Side-chain replacements in a minibinder against a Synchytrium Pop8-like protein

An arginine projecting from a strand marked the target site, which also included a histidine-bearing loop and helical surfaces carrying phenylalanine, leucine and isoleucine. The target was the ribonucleases P/MRP subunit Pop8-like domain-containing protein from Synchytrium, possibly represented by a single domain.

Target sequence: MATERIILNTPKWYYLSVSLISDPPHPLDELYFRNAMSMALREAFGISGMSTPLDLLRFDHQAQHAFIRIPQVYLIQVQSALTLLHSLDDRTCRFHVHQVSAHLMSLAVDNRVIRV

Starting binder, 64 residues in three helices: SLYERYKKNYKNMSKEEAIKDVEERLEKLRQNREEVDPEKLKHTAEMLDKFIAALERILDEYRQ

Folding the sequences together gives this model.
Amino acid sequence: MATERIILNTPKWYYLSVSLISDPPHPLDELYFRNAMSMALREAFGISGMSTPLDLLRFDHQAQHAFIRIPQVYLIQVQSALTLLHSLDDRTCRFHVHQVSAHLMSLAVDNRVIRV
Amino acid sequence: SLYERYKKNYKNMSKEEAIKDVEERLEKLRQNREEVDPEKLKHTAEMLDKFIAALERILDEYRQ
């Protein structure tokens, strides 16, 4: 009984598998991929959106894919902002959220520890 | 307005492409709206309602 209460009171993290598709293709480096997510949050939720904690855990340049970590309280805000982004620097683009999980193992990442 | 801002995104898109794009975004936003507790995340719920309403208006216009 007490163990379940302790687990429920612990801040939860969510992990997202996210890719960015641009038309025409325009691969971004890691910094610009992170900035694109910040811009999506700013466009949807303004200045408060820019303060959303967002950790980029792994970035695959060739696939234009990242694993990110966010606090549970921001999950809906982040998913919504990524869904709404339509362009970046006058280029049409779109985020795809492939997977959302509270558990790292569920993202089909092998048994390695998340890099910080 | 959000409607006017989002409508511009579809200016150079065919009717069929625009409908598909709006429908896909609406599906995800509606799922997100169902998951939010408005008592805990009031602002997020309010913004989602506005995003959804703007996109629904755009979709209705394409379907006439």

All structures and effects were computed, and none was confirmed by experiment. Each round made replacements in the best binder so far, called the reference, and was judged against it.

Round 1. E to D at position 24, together with L to G at position 29, was predicted to be severely damaging. In the reference, binder L29 lay against target S80, T83 and L84, and binder E24 formed a salt bridge with target R94. The variant could not be placed reliably. Glycine probably removed nonpolar packing and weakened helix 2, although its effect could not be separated from that of the shorter acid.

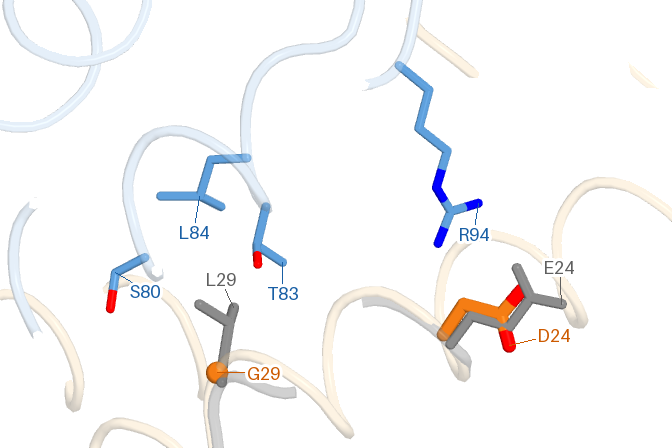
L to G at 29 and E to D at 24, overlaid on the reference pose, with old side chains gray, new ones orange and target S80, T83, L84 and R94 blue. The close-ups each come from a single predicted structure, whose polar contacts are dashed; a bond that most other predictions lack is treated as absent in the text.

Round 2. N to L at position 32 was expected to enhance affinity. The asparagine, in helix 2, had hydrogen-bonded to target S80, whereas leucine rested against target I76, Q79 and S80. Binder Y10 also gained contact with target H86. Broader nonpolar coverage of this target helix apparently outweighed the lost hydrogen bond. The variant became the reference.

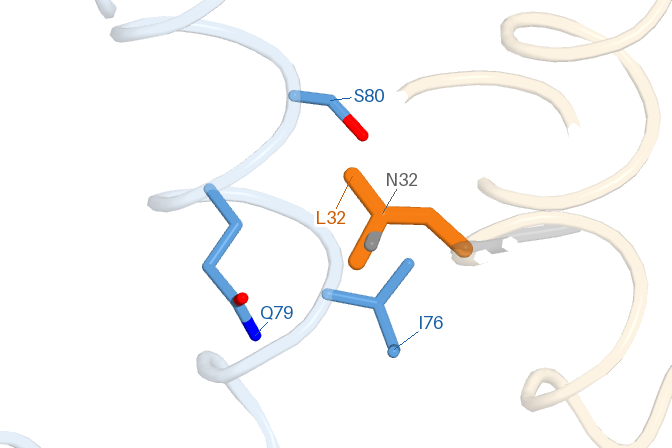
N to L at 32, with target I76, Q79 and S80.

Round 3. D to E at position 21 was expected to reduce affinity sharply. Both acids formed a salt bridge from helix 2 to target R94. Binder N9 gained a backbone hydrogen bond to target H86, while binder R25 lost its packing against that histidine. The extra methylene may have disturbed the neighbouring side chains, but the contacts did not explain so large a loss.

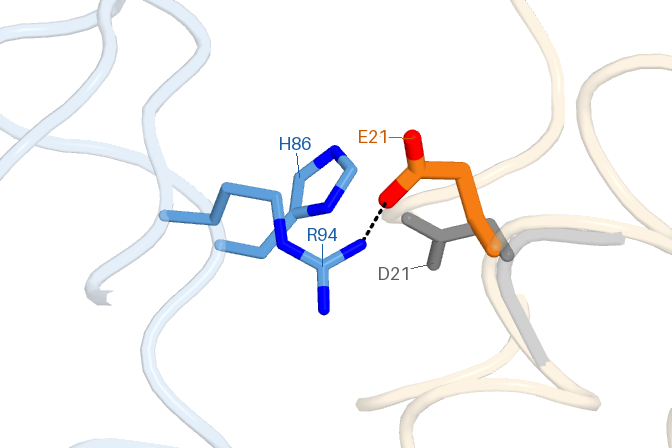
D to E at 21, with target H86 and R94.

Round 4. N to S at position 9 and K to Y at position 28 were predicted to be tolerated, leaving the reference unchanged. Serine kept the contact between helix 1 and target H86. Tyrosine retained the lysine's contact with target T83, reached target Q79 and V97, and hydrogen-bonded to Q79. Further contacts appeared at target H86 and R94, yet the additions brought no net predicted benefit.

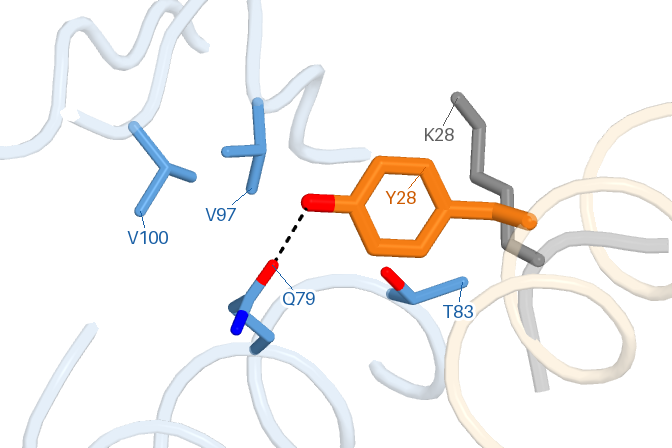
K to Y at 28, with target Q79, T83, V97 and V100.

Round 5. R to K at position 5 was expected to leave affinity about the same, and was not retained. Both helix 1 side chains hydrogen-bonded to the backbone of target E43, and lysine added a salt bridge with that residue. Competition from water may have limited the value of this ion pair.

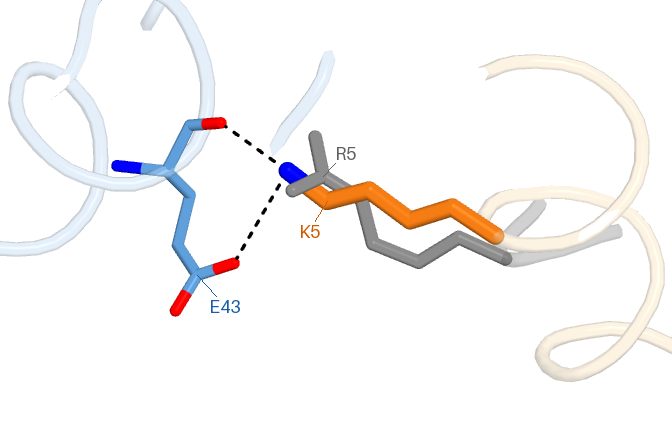
R to K at 5, beside target E43.

Round 6. For L to R at position 29, a large reduction in affinity was expected. The leucine had covered target S80, T83 and L84, and with arginine no dependable binding arrangement emerged. This patch probably required a compact nonpolar side chain, an inference that also fitted the glycine variant of round 1.

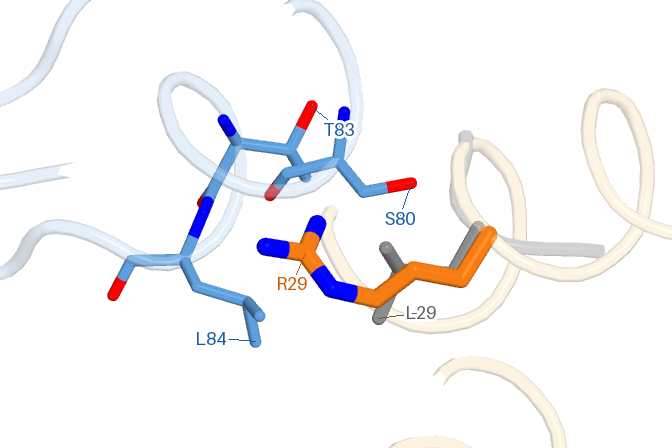
L to R at 29, overlaid on the reference pose, with target S80, T83 and L84.

Round 7. K to I at position 28, combined with D to S at position 60, was predicted to be advantageous. Isoleucine lay against target T83, as lysine had, while position 60 in helix 3 made no lasting target contact in either form. Binder R25 gained packing against target R94, and binder V36 against target I76. A branched nonpolar side chain may have suited the threonine's methyl group, but neither replacement was tested alone. Both were carried into the new reference.

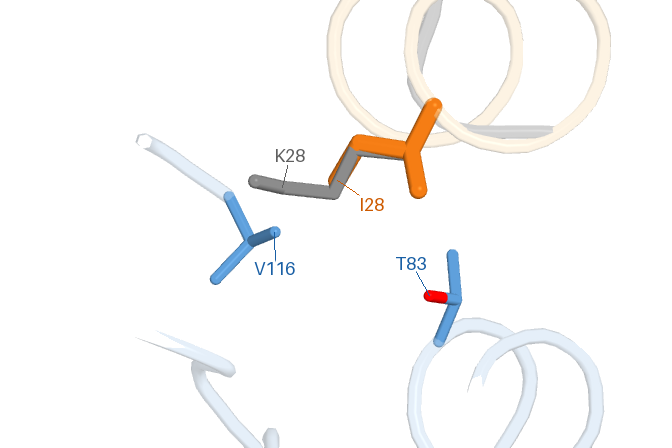
K to I at 28, with target T83 and V116.

Round 8. F to L at position 51 was predicted to be highly damaging. From helix 3, leucine still touched target A44, F45 and L84, although binder E24 lost its packing against target R94. The smaller side chain presumably filled this hydrophobic patch less completely than the aromatic ring, despite having the same neighbours.

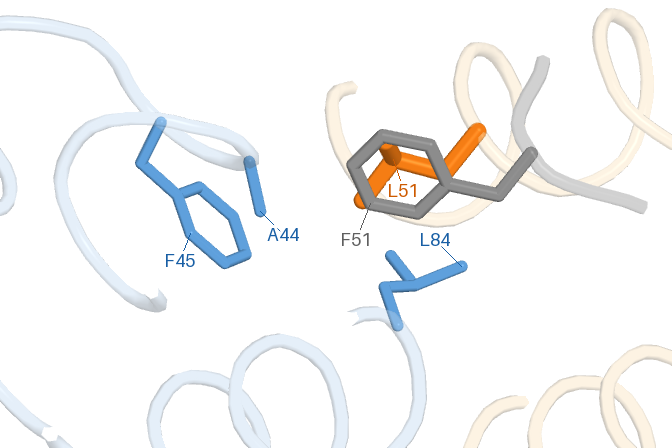
F to L at 51, with target A44, F45 and L84.

Round 9. N to Q at position 9 and M to F at position 47 were together expected to reduce affinity greatly. Glutamine stayed against target H86 and added a hydrogen bond to target S87; phenylalanine, in helix 3, stayed against target F45 and reached target Q77. Binder Y10 and R25 gained hydrogen bonds to target H86, but binder L32 lost contact with target S80. The bulkier residues may have shifted the binder, though the responsible replacement remained unidentified.

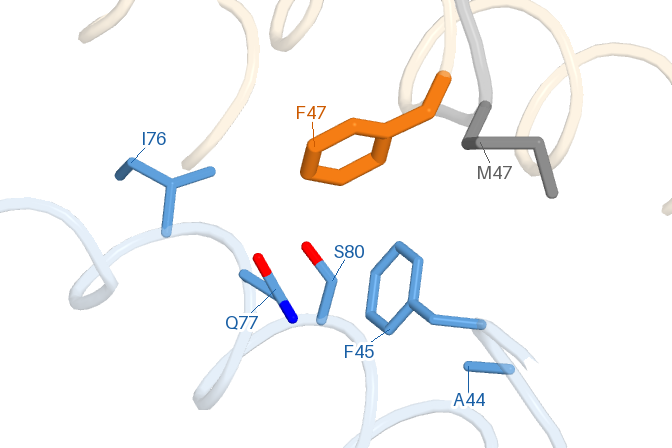
M to F at 47, with target A44, F45, I76, Q77 and S80.

Round 10. E to I at position 35 was predicted to be tolerated without improving on the reference. The glutamate, late in helix 2, only grazed target I76, whereas isoleucine packed against it. Binder L32, V36 and T44 already contacted that residue, so further coverage probably had little to add.

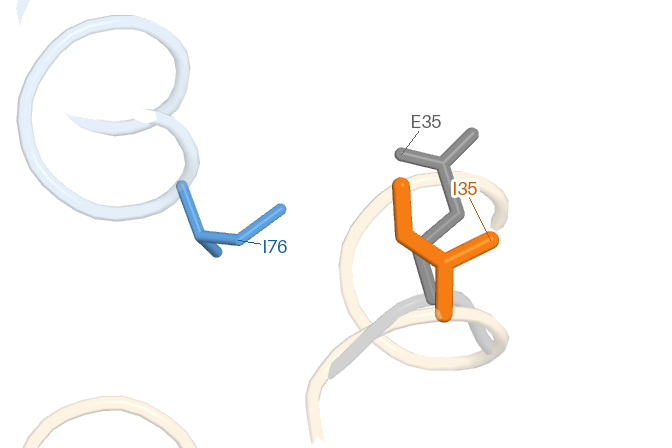
E to I at 35, beside target I76.

Round 11. R to M at position 25, paired with L to F at position 48, was predicted to be severely damaging. Binder R25 had hydrogen-bonded to the backbone of target T83 and L85 and lain against target T83 and R94, despite the latter's like charge. Binder L48 had only marginal contact with target I76 and S80. No reliable complex was obtained. Methionine's inability to donate those hydrogen bonds, crowding by phenylalanine, or both could have been responsible.

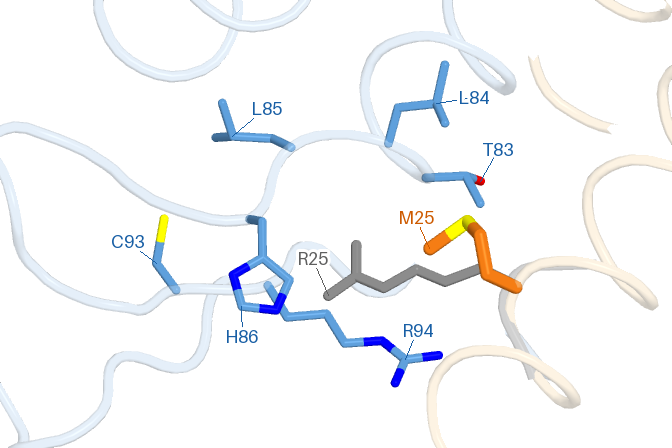
R to M at 25, overlaid on the reference pose, with target T83 to H86, C93 and R94.

Round 12. Y to M at position 6 and M to V at position 47 were expected to reduce affinity. The helix 1 tyrosine had packed against target L84, which methionine scarcely reached. Valine kept contact with target F45, which binder T44 now touched and binder F51 no longer did. Binder R5 also lost its hydrogen bond to the backbone of target E43. The two smaller side chains may have jointly loosened the fit.

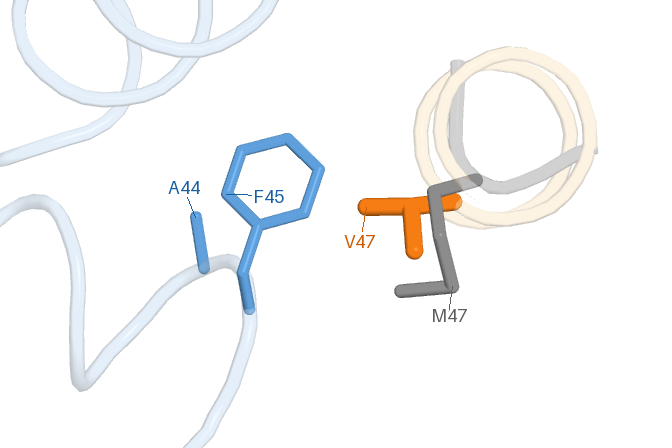
M to V at 47, with target A44 and F45.

Round 13. With E to Q at position 24, little change in affinity was expected, and the reference stood. The glutamate's packing and salt bridge with target R94 gave way to a hydrogen bond. A charge here appeared dispensable, perhaps because binder D21 already paired with that arginine.

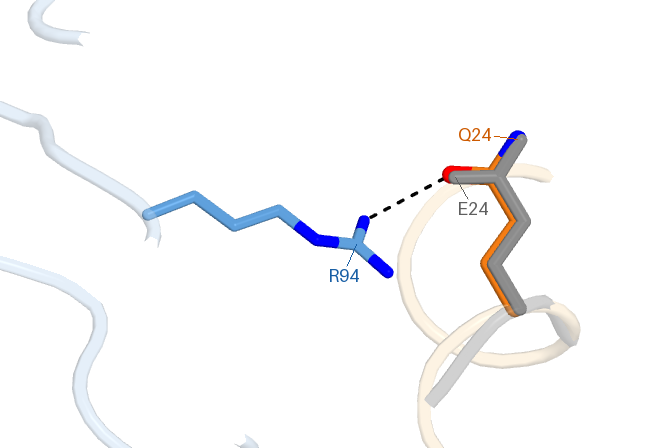
E to Q at 24, beside target R94.

Round 14. E to D at position 35 was predicted to be neutral and was not adopted. Either acid made only glancing contact with target I76. Together with round 10, this suggested a peripheral position with little preference for charge or length.

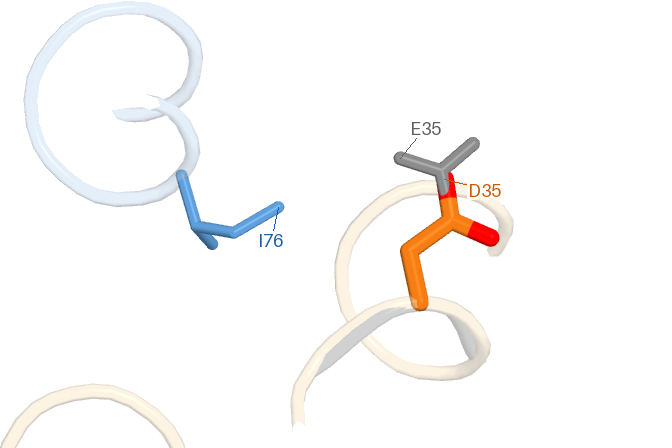
E to D at 35, beside target I76.

Round 15. E to S at position 24 was predicted to be tolerated, and the reference was kept. Serine, like glutamine, offered target R94 a hydrogen bond in place of the packing and salt bridge. Acceptance of so short a residue pointed to glycine as the likelier cause of the loss in round 1, although aspartate at 24 was never tested alone.

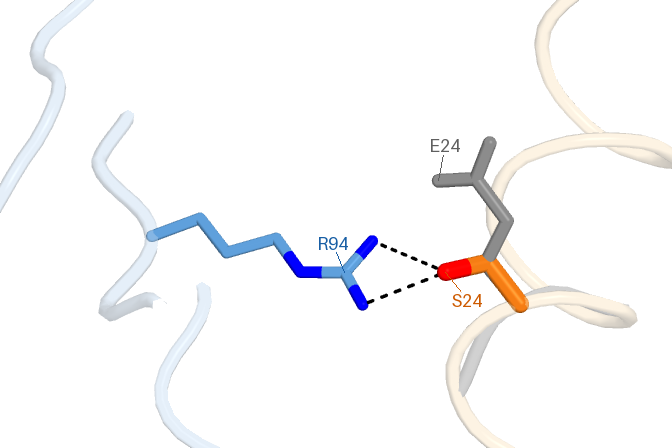
E to S at 24, beside target R94.

Round 16. D to G at position 21 and L to D at position 32 were expected to reduce affinity drastically. The reference used these positions for a salt bridge with target R94 and for packing against target I76, Q79 and S80, respectively. The variant's placement was uncertain. Glycine removed an acid and aspartate put a charge where leucine had been favored, so either could have contributed.

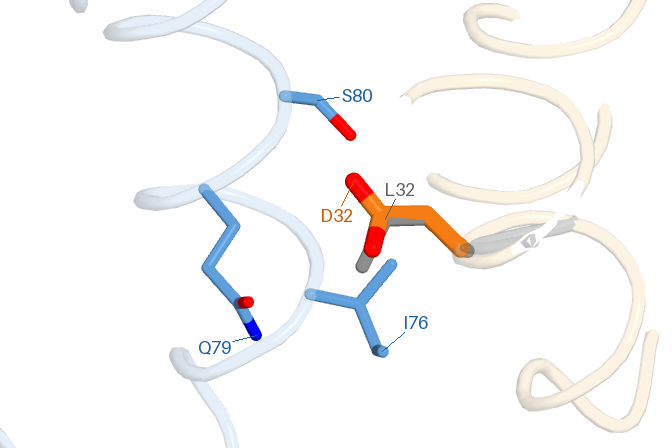
L to D at 32, overlaid on the reference pose, with target I76, Q79 and S80.

Round 17. N to R at position 9, with M to L at position 47, was predicted to be strongly damaging. The new residues preserved the contacts with target H86 and F45, respectively, but binder Y10 lost its contact with the histidine. This modest change did not account for the size of the effect, and neither replacement could be singled out.

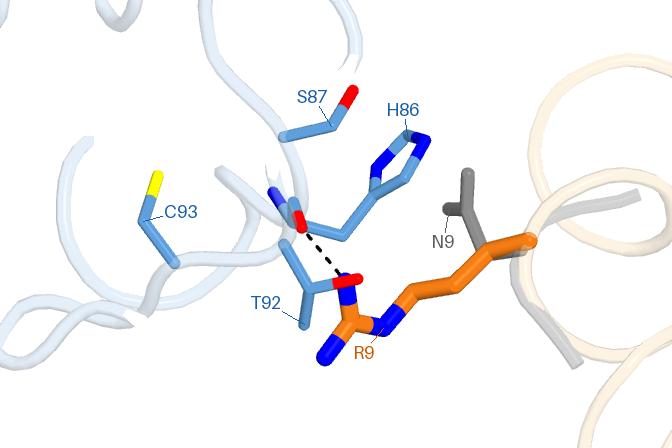
N to R at 9, with target H86, S87, T92 and C93.

The best design was the reference established in round 7, carrying N to L at position 32, K to I at position 28 and D to S at position 60. Its interface was modelled with confidence, and it was expected to have much higher affinity than the starting binder.

Final binder: SLYERYKKNYKNMSKEEAIKDVEERLEILRQLREEVDPEKLKHTAEMLDKFIAALERILSEYRQ

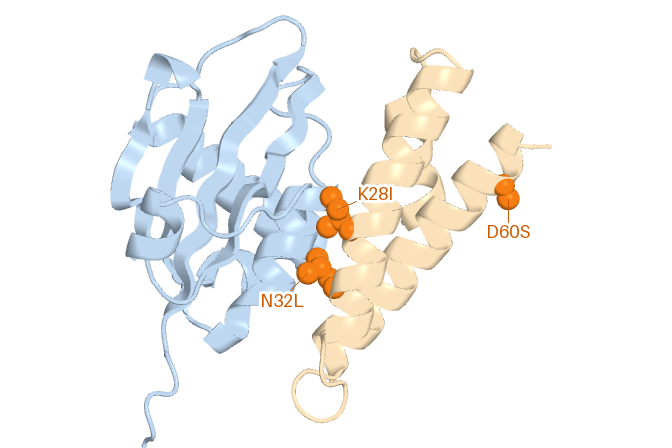
The final complex, with the target pale blue, the binder pale orange and side chains differing from the start as orange spheres.

Overall, the predictions favored nonpolar coverage of the target helices: binder L29 against target S80, T83 and L84, binder L32 against target I76, Q79 and S80, and the aromatic binder F51 against target A44, F45 and L84. They also favored aspartate over glutamate at binder position 21, opposite target R94. The best design used binder R25 to hydrogen-bond to the target backbone, with binder Y6, I28 and M47 against target L84, T83 and F45, respectively, although these four positions were changed only alongside others. Binder position 24 accepted neutral polar residues, position 5 accepted lysine, and position 35 accepted acidic or nonpolar side chains. The predictions argued against arginine at binder position 29, a longer acid at 21 and leucine at 51. From paired replacements, they argued less certainly against glycine at 21 or 29, an acid at 32, and replacing binder R25 or M47. Adding contacts did not by itself raise predicted affinity.